A nanobody against a bacterial class I SAM-dependent methyltransferase

The target was a bacterial class I methyltransferase, from a family of enzymes that transfer methyl groups from S-adenosylmethionine. The binding site spanned several helices and the loops and strands beside them, mixing hydrophobic, aromatic and charged side chains.

Target sequence: MKKMDDIKEYETHLEMYLDVPKGGVGAEIGVCKGVNAVHLWHITKPSKLYLCDIWNEPKLPVRPHSAPELWYDDHEKLVGNIFTDEISSGQVELHREYGGNFLFTLENNSLDWVYIDALHDYNSVSIEIRGALPKVKRGGIIMGHDYVSHPQVWRTGVIRAVNEAIQRGKMRMIGITIQIYPSWMCEVL

Starting nanobody: QVQLQESGGGLVQAGGSLRLSCAASGNTSGIDIMGWYRQAPGKEREFVAGILARYTFYADSVKGRFTISRDNAKNTVYLQMNSLKPEDTAVYYCAAEDDYLREYYWGQGTQVTVSS

The two are predicted to dock like this:
């Protein structure tokens, strides 16, 4: 990758979102209870936001840092309540579907950005990046979470999947956070 | 590394009002959600109300009677409880979540007792 020194380091993922173009069409793949969706909504101010999650996740592999969820047992209902007005106006859409399947339904070049944070294994992340690439406009953003490979945190395939797409010339990294679970931001080439 | 301190509980007659407060201290910069749970004697802890940025959400049993709000400058969340009923009697717990760090915090609880 010839432009490594063009990568901006951010203190937080919220600071990174400030550099995502405002007013565009965005999607979040992996929503859970909607915390990040609220941040993306308020900071990037999209004209349209797709929120895609299966919201019926099977039990995840045991993670050493997992804690019980404190809020609502039904995360899809919670997200629907949070975005009630925006869903009614058509600005926000909830899609109970796997990310790759959902992305396949979109028109090519219809998204300004995608946020990927559903499953963290290599195959899942690779499918979602491959699905997002034709849907995000050239110069648009593909970003996500958990750019980390630490055996005690959670064994993830995010680094491998992201780096392979970069190595194939499909996107280039333009941002990363210095937080313990780094967020990453790539520009579609 | 986040501490939550509730206040404002007490004894009140049915139909009355109380306002609970929960002040967060420590490394609070990453707190995304704050809110309230309650636990009545012999029952499981149940969700009451939460706030995420400007969005508020409530259990069905308290909608229209309880209002959650936040003062970001004081890192404090409030629960205004109106039209109180004896079935609202419980220990009320403040809760907070740092979603990025996957950390969850509880207060010590404050007793609310509603007499008939």
């Amino acid at each position: 990758m010839k432009k490594m020194d063009d990568i901006k380091e951010y203190e937080t993922h919220l600071e990174m979102y400030l550099d995502v173009p405002k007013g565009g069409v965005g999607a979040e793949i992996g929503v859970c209870k909607g915390v990040n969706a609220v941040h993306l909504w308020h900071i990037t101010k999209p004209s349209k936001l797709y929120l895609c999650d299966i919201w019926n996740e099977p039990k995840l592999p045991v993670r050493p840092h997992s804690a019980p969820e404190l809020w609502y047992d039904d995360h899809e209902k919670l997200v629907g309540n949070i975005f009630t007005d925006e869903i009614s106006s058509g600005q926000v859409e909830l899609h109970r579907e796997y990310g790759g399947n959902f992305l396949f339904t979109l028109e090519n070049n219809s998204l300004d950005w995608v946020y990927i944070d559903a499953l963290h294994d290599y195959n899942s992340v690779s499918i979602e990046i491959r699905g997002a690439l034709p849907k995000v406009k050239r110069g648009g953003i593909i970003m996500g979470h958990d750019y980390v490979s630490h055996p005690q945190v959670w064994r993830t395939g995010v680094i491998r999947a992201v780096n392979e797409a970069i190595q194939r010339g499909k996107m280039r990294m333009i941002g990363i956070t210095i937080q313990i679970y780094p967020s990453w931001m790539c520009e579609v080439l | 590394q986040v501490q939550l301190q509730e206040s404002g509980g007490g004894l009140v007659q049915a139909g009355g009002s109380l306002r609970l407060s929960c002040a967060a201290s420590g490394n609070t910069s990453g707190i995304d959600i704050m809110g309230w749970y309650r636990q009545a004697p012999g029952k499981e802890r149940e969700f009451v109300a939460g706030i995420l940025a400007r969005y508020t959400f409530y259990a069905d049993s308290v909608k229209g009677r309880f209002t959650i709000s936040r003062d970001n400058a004081k890192n404090t969340v409030y629960l205004q409880m109106n039209s109180l009923k004896p079935e609202d009697t419980a220990v009320y717990y403040c809760a907070a979540e740092d979603d990025y760090l996957r950390e969850y915090y509880w207060g010590q609880g404050t007793q609310v007792t509603v007499s008939s």

Both chains are numbered sequentially, without an antibody numbering scheme. Every structure and outcome described here was computed, and none was tested in the laboratory. Each variant carried mutations in the nanobody and was compared with the baseline, the best design up to that point.

With lysine in place of Arg54 in CDR2 and isoleucine in place of Tyr100 in CDR3, predicted affinity held steady. Lysine gave up a salt bridge to the target's Glu86. Isoleucine still lay against the target's His13 and His145, but could not reproduce the tyrosine's hydrogen bonds to Gln179 and the Tyr181 backbone. Those polar links seemed dispensable, although a new framework hydrogen bond may have compensated. The baseline stood.

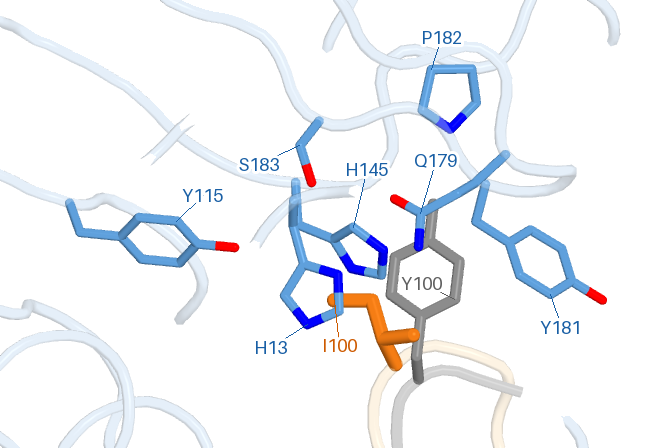
Isoleucine in place of Tyr100 near the target's His13, His145 and Gln179, with the old side chain gray, the new one orange and target residues blue. The close-ups each come from a single predicted structure, whose polar contacts are dashed; the description keeps to bonds found in a majority of the models.

Leucine in place of Met34 in CDR1, with tyrosine in place of Arg102 in CDR3, was predicted to boost binding. Position 34 only grazed the target either way. Arginine had formed a salt bridge with the target's Asp146; tyrosine hydrogen-bonded to that carboxylate and also settled against Arg63, His145, Trp154 and Tyr181. A ring suited to these largely aromatic surroundings probably explained the gain, though it was not tested alone. Both mutations entered the baseline.

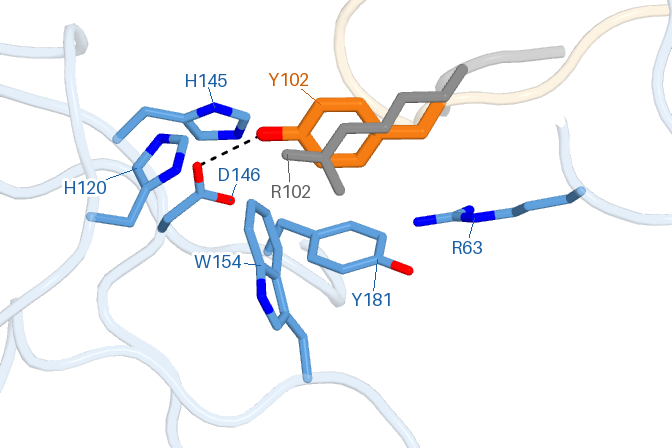
Tyrosine in place of Arg102, with the target's His145, Asp146, Trp154 and Tyr181.

Predicted affinity fell with leucine in place of Ile33 in CDR1 and arginine in place of Tyr102. The salt bridge to the target's Asp146 returned at the expense of the aromatic packing, while leucine lost contact with the target's Lys33 and Val35. Either loss could have mattered, and neither mutation was kept.

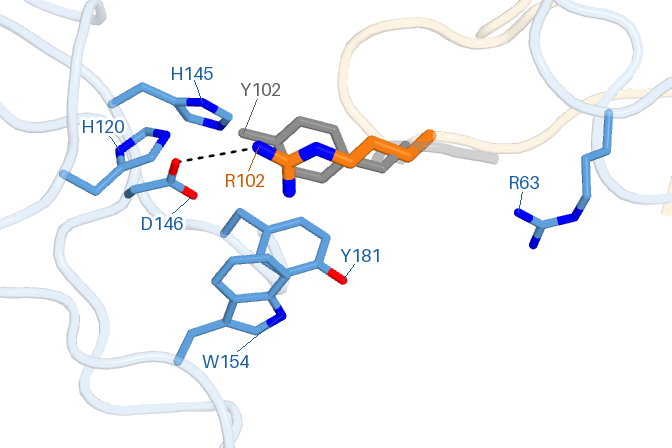
Arginine in place of Tyr102, with the target's His145, Asp146 and Trp154.

A variant with valine in place of Asp32 in CDR1 and glutamine in place of Tyr100 was predicted to bind far worse. The aspartate had hydrogen-bonded to the target's His39, which valine's side chain cannot do, and glutamine offered no ring for His13 and His145. No reliable complex emerged, so the cause remained uncertain.

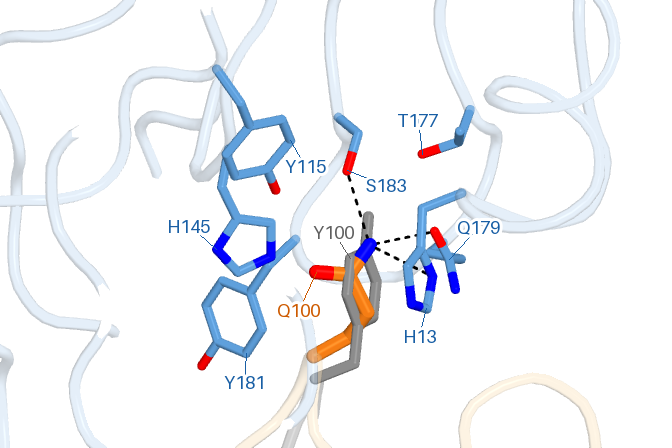
Glutamine in place of Tyr100, with the target's His13, His145 and Gln179.

Aspartate in place of Ile33 and phenylalanine in place of Tyr102 were predicted to diminish binding sharply. The binding geometry was uncertain, but the pair put a charge where isoleucine had met the target's Val35 and Leu70, and removed the hydroxyl available to Asp146. Both were plausible penalties.

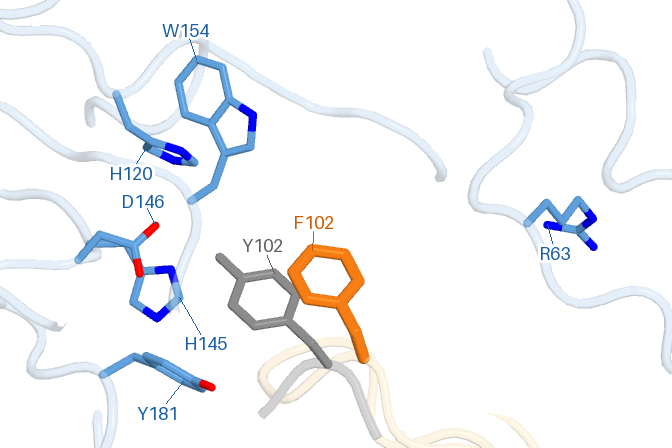
Phenylalanine in place of Tyr102, with the target's His145, Asp146 and Trp154.

With glycine in place of Leu101 and asparagine in place of Tyr104, both in CDR3, predicted affinity fell steeply. Leucine had only brushed the target's Ile180 and Tyr181, whereas tyrosine had rested on the loop at Ser66 and Ala67 and hydrogen-bonded to Glu69. Glycine may have loosened CDR3, but there was no dependable structure to show it.

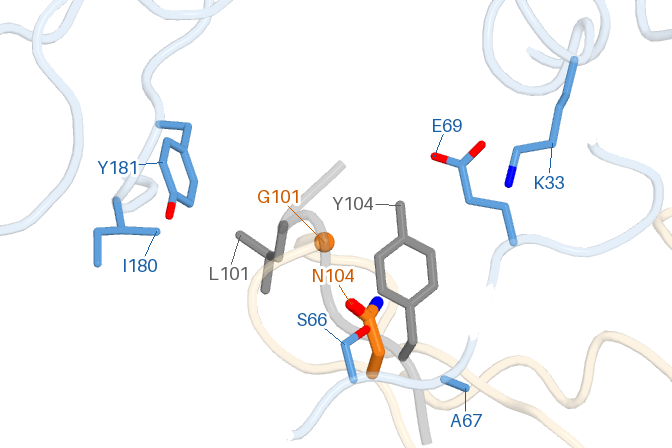
Glycine in place of Leu101 and asparagine in place of Tyr104, overlaid on the baseline's pose near the target's Ser66, Glu69 and Tyr181.

Alanine in place of Asp99 in CDR3, combined with phenylalanine in place of Tyr102, was predicted to bind far worse. The aspartate had lain against the target's Val35, and alanine offered less surface. The variant could not be placed with confidence. Phenylalanine at 102 had again accompanied a large loss, suggesting, without proving, that the hydroxyl mattered.

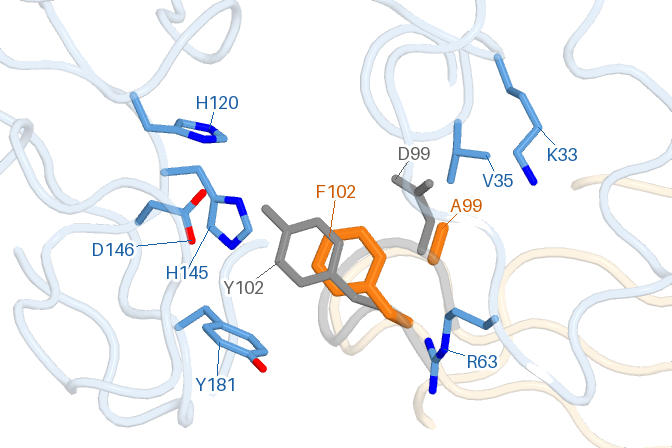
Alanine in place of Asp99 and phenylalanine in place of Tyr102, with the target's Val35 and Asp146.

Lysine in place of Tyr58 and methionine in place of Ala59, both in CDR2, lowered predicted affinity. Neither position touched the target consistently, before or after. The nanobody's Trp106 lost contact with the target's Ala67, but the contacts offered no clear explanation.

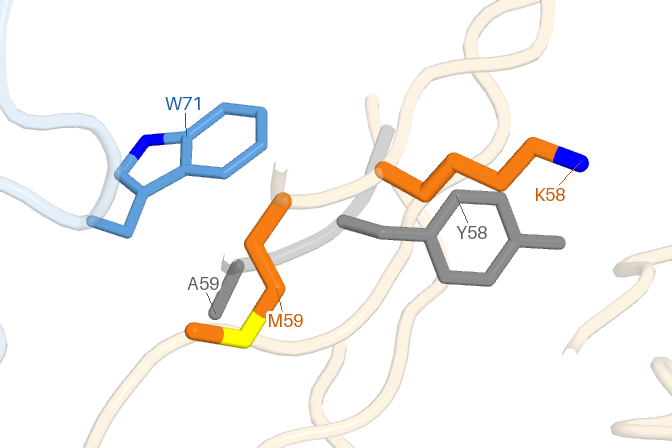
Lysine in place of Tyr58 and methionine in place of Ala59, with the target's Trp71.

Phenylalanine in place of Ile33 and tryptophan in place of Tyr100 brought a large fall in predicted affinity. Both enlarged side chains that already sat against the target, at Val35 and at His13 and His145 respectively. Crowding was a reasonable guess, with no trustworthy model to confirm it.

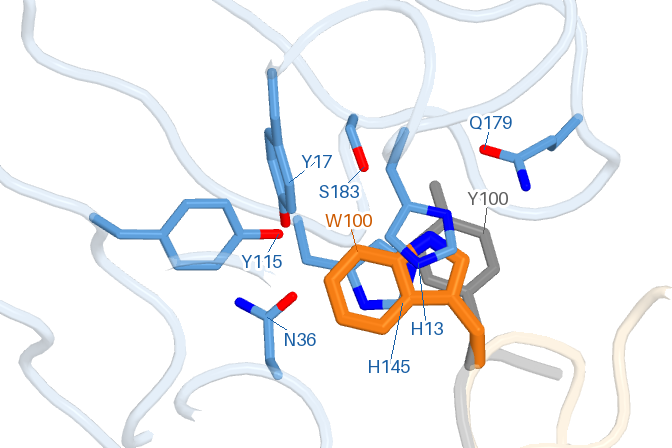
Tryptophan in place of Tyr100, with the target's His13, Tyr115 and His145.

For serine in place of Asp99 and proline in place of Tyr102, predicted binding was much worse. Serine shortened the side chain facing the target's Val35. Proline removed the aromatic ring and the hydrogen bond to Asp146, and may also have distorted CDR3. The arrangement of the complex was left unresolved.

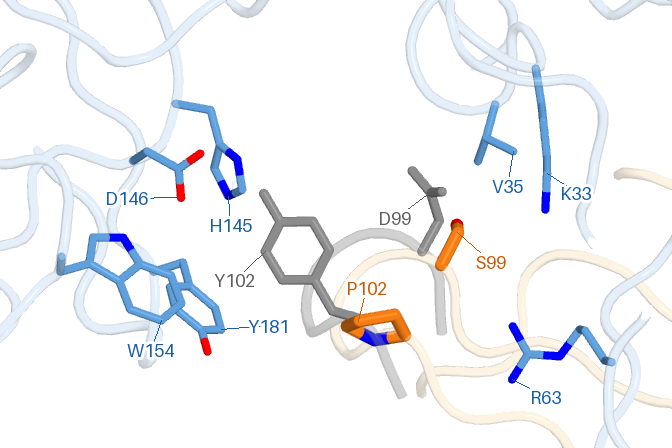
Serine in place of Asp99 and proline in place of Tyr102, with the target's Val35, Asp146 and Trp154.

Serine in place of Leu101 and glycine in place of Tyr104 left predicted affinity about level. Serine skimmed the target's Tyr181, and glycine gave up the tyrosine's packing and its hydrogen bond to Glu69. Neither original side chain therefore appeared essential, and the earlier loss at these positions more likely reflected the particular replacements. The baseline was retained.

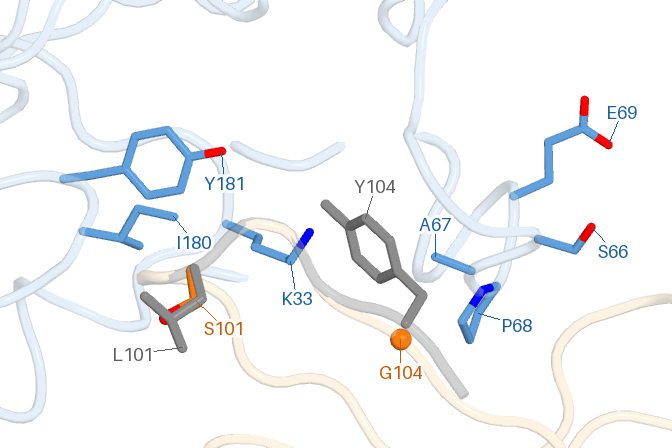
Serine in place of Leu101 and glycine in place of Tyr104, with the target's Ala67, Glu69 and Tyr181.

Aspartate in place of Glu97 in CDR3 and leucine in place of Tyr100 were predicted to diminish binding greatly. The shorter acid kept the salt bridge to the target's Lys33 and gained contact with Trp71. Leucine kept the tyrosine's packing but lost its hydrogen bonds. Since isoleucine had been tolerated there earlier, these contacts did not account for so large a drop.

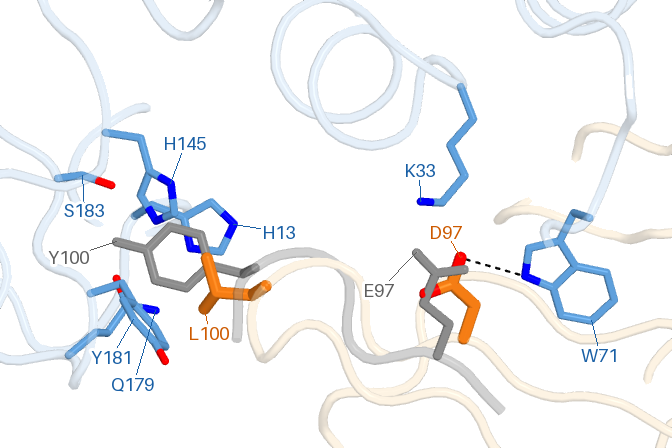
Aspartate in place of Glu97 and leucine in place of Tyr100, with the target's Lys33, Trp71 and His145.

The variant with isoleucine in place of Tyr58 and glutamate in place of Tyr102 was predicted to bind worse. Position 58 stayed clear of the target, and glutamate held none of the contacts that Tyr102 had made. An acid was probably a poor match for aromatic surroundings that already contained the target's Asp146.

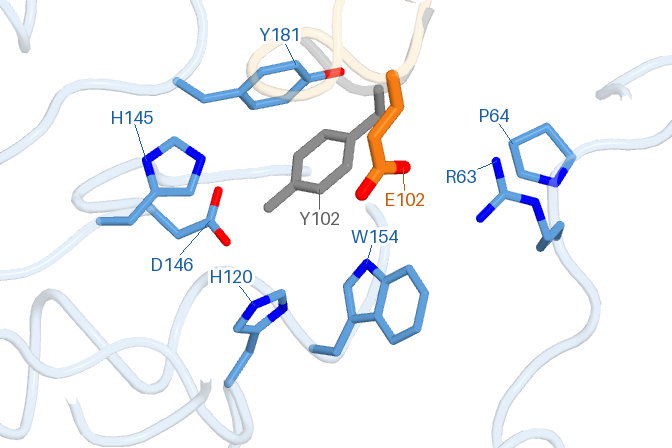
Glutamate in place of Tyr102, with the target's His145, Asp146 and Trp154.

Predicted affinity rose with methionine in place of Ala53 in CDR2 and lysine in place of Arg54. Alanine had made no lasting contact, but the longer, flexible methionine reached Val38 and His42 on a target helix, and the nanobody's Tyr55 now also leaned on His42. Position 54 merely grazed that histidine with either residue, so fuller coverage of the helix was the likelier cause. Both mutations were carried forward.

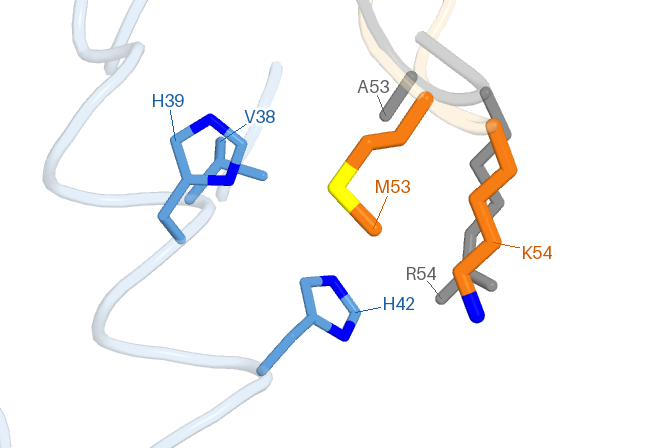
Methionine in place of Ala53 and lysine in place of Arg54, with the target's Val38, His39 and His42.

Phenylalanine in place of Asp98 in CDR3 and tyrosine in place of Asp99 were predicted to bind better. Position 98 made no steady contact in either form. Tyrosine stayed against the target's Val35, giving up the salt bridge that Asp99 had formed with Lys33 in this baseline. The nanobody's Tyr100 shifted from the target's Gln179 to hydrogen-bond with Asn36 and His39, while its Asp32 let go of His39. A less polar cover for the valine, or the rearranged loop, may have helped. This became the baseline.

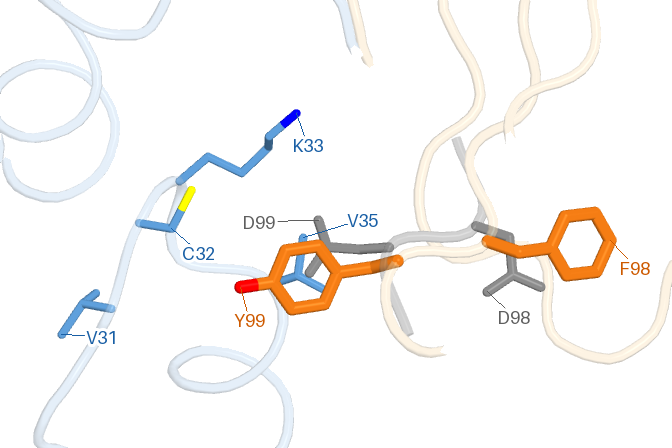
Phenylalanine in place of Asp98 and tyrosine in place of Asp99, with the target's Lys33 and Val35.

With leucine in place of Tyr55 in CDR2 and lysine in place of Leu101, predicted affinity fell a long way. Tyrosine had spanned the target's Val38, His42 and Ile82 and hydrogen-bonded to His42; leucine reached only Val38, which the nanobody's Met53 no longer covered. Position 101 remained peripheral, pointing to the thinner helix contact as the probable cause.

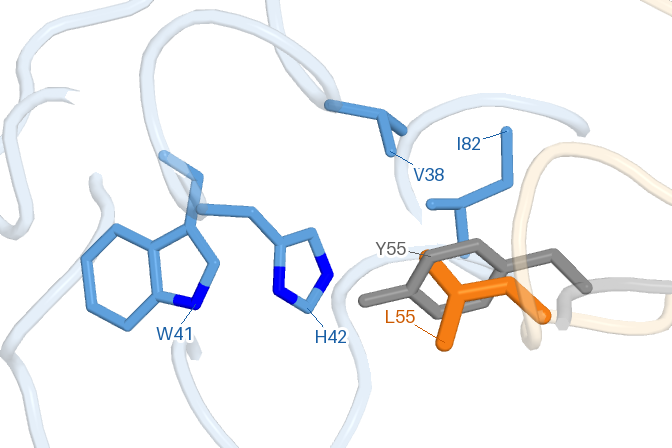
Leucine in place of Tyr55, with the target's Val38, His42 and Ile82.

Phenylalanine in place of Tyr100 and isoleucine in place of Leu101 made little difference to predicted binding. The ring kept its packing but lost the hydrogen bonds to the target's Asn36 and His39, while its backbone gained one to His145. Isoleucine fitted more closely against the target's Ile180 and Tyr181. Gains and losses may have cancelled, and the baseline stayed.

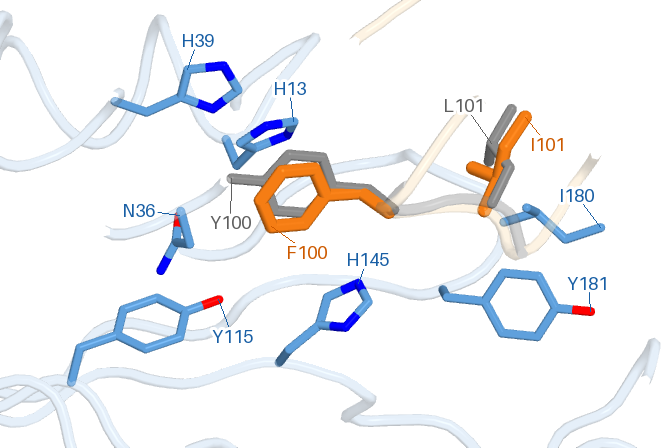
Phenylalanine in place of Tyr100 and isoleucine in place of Leu101, with the target's Asn36, His39, His145 and Ile180.

Glutamate in place of Tyr55 and tryptophan in place of Phe57, both in CDR2, were predicted to diminish binding. Tryptophan extended the contact from the target's Leu78 to Ile82. Glutamate still hydrogen-bonded to His42 but no longer packed against it, and brought a negative charge near the target's Glu86. Repulsion and the missing ring may have outweighed the added contact, and the pair was dropped.

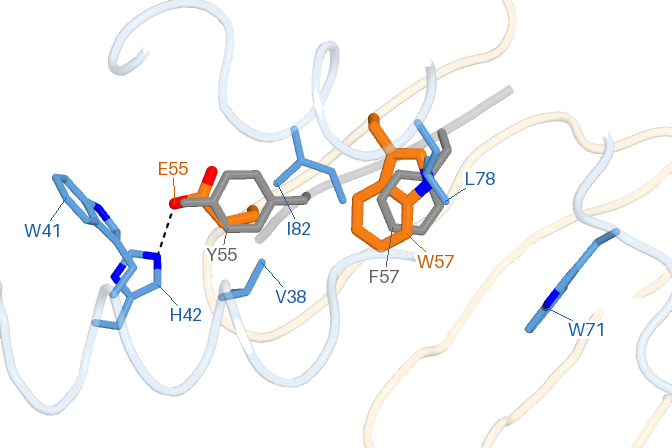
Glutamate in place of Tyr55 and tryptophan in place of Phe57, with the target's His42, Leu78 and Ile82.

The best design overall carried Leu34, Met53, Lys54, Phe98, Tyr99 and Tyr102. It had a confidently modelled interface and was predicted to bind far better than the starting nanobody.

Final nanobody: QVQLQESGGGLVQAGGSLRLSCAASGNTSGIDILGWYRQAPGKEREFVAGILMKYTFYADSVKGRFTISRDNAKNTVYLQMNSLKPEDTAVYYCAAEFYYLYEYYWGQGTQVTVSS

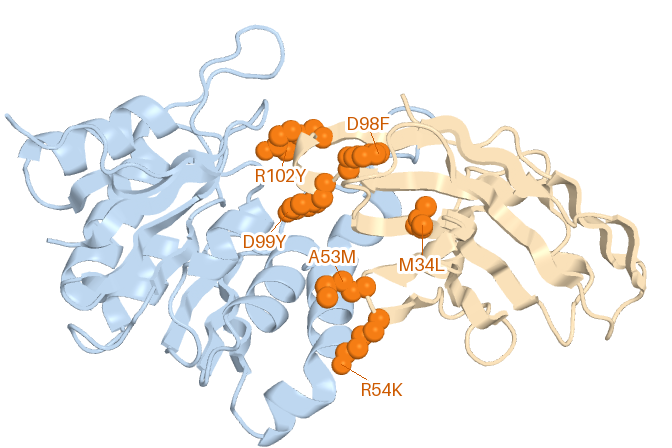
The whole final complex, with the target pale blue, the nanobody pale orange and side chains that differ from the start as orange spheres.

The predictions favored a binder that covered two areas with large, uncharged side chains. Among the target's His145, Trp154 and Tyr181, they favored tyrosine at nanobody position 102, offering both a ring and a hydroxyl for Asp146. Along the target helix bearing Val35, Val38 and His42, they favored Ile33, a long hydrophobic side chain at 53, and tyrosines at 55 and 99. Between these areas, nanobody position 100 accepted tyrosine or phenylalanine, and its Glu97 kept a salt bridge to the target's Lys33. Positions 54, 101 and 104 tolerated some substitutions.

The choices to avoid were those that accompanied predicted losses: charge or a missing hydroxyl at 102, a smaller or acidic residue at 55, very small residues at 99, glutamine, leucine or tryptophan at 100, and the replacements tried at 32, 33, 58 and 97. Because mutations always came in pairs, each single-position preference remained an inference.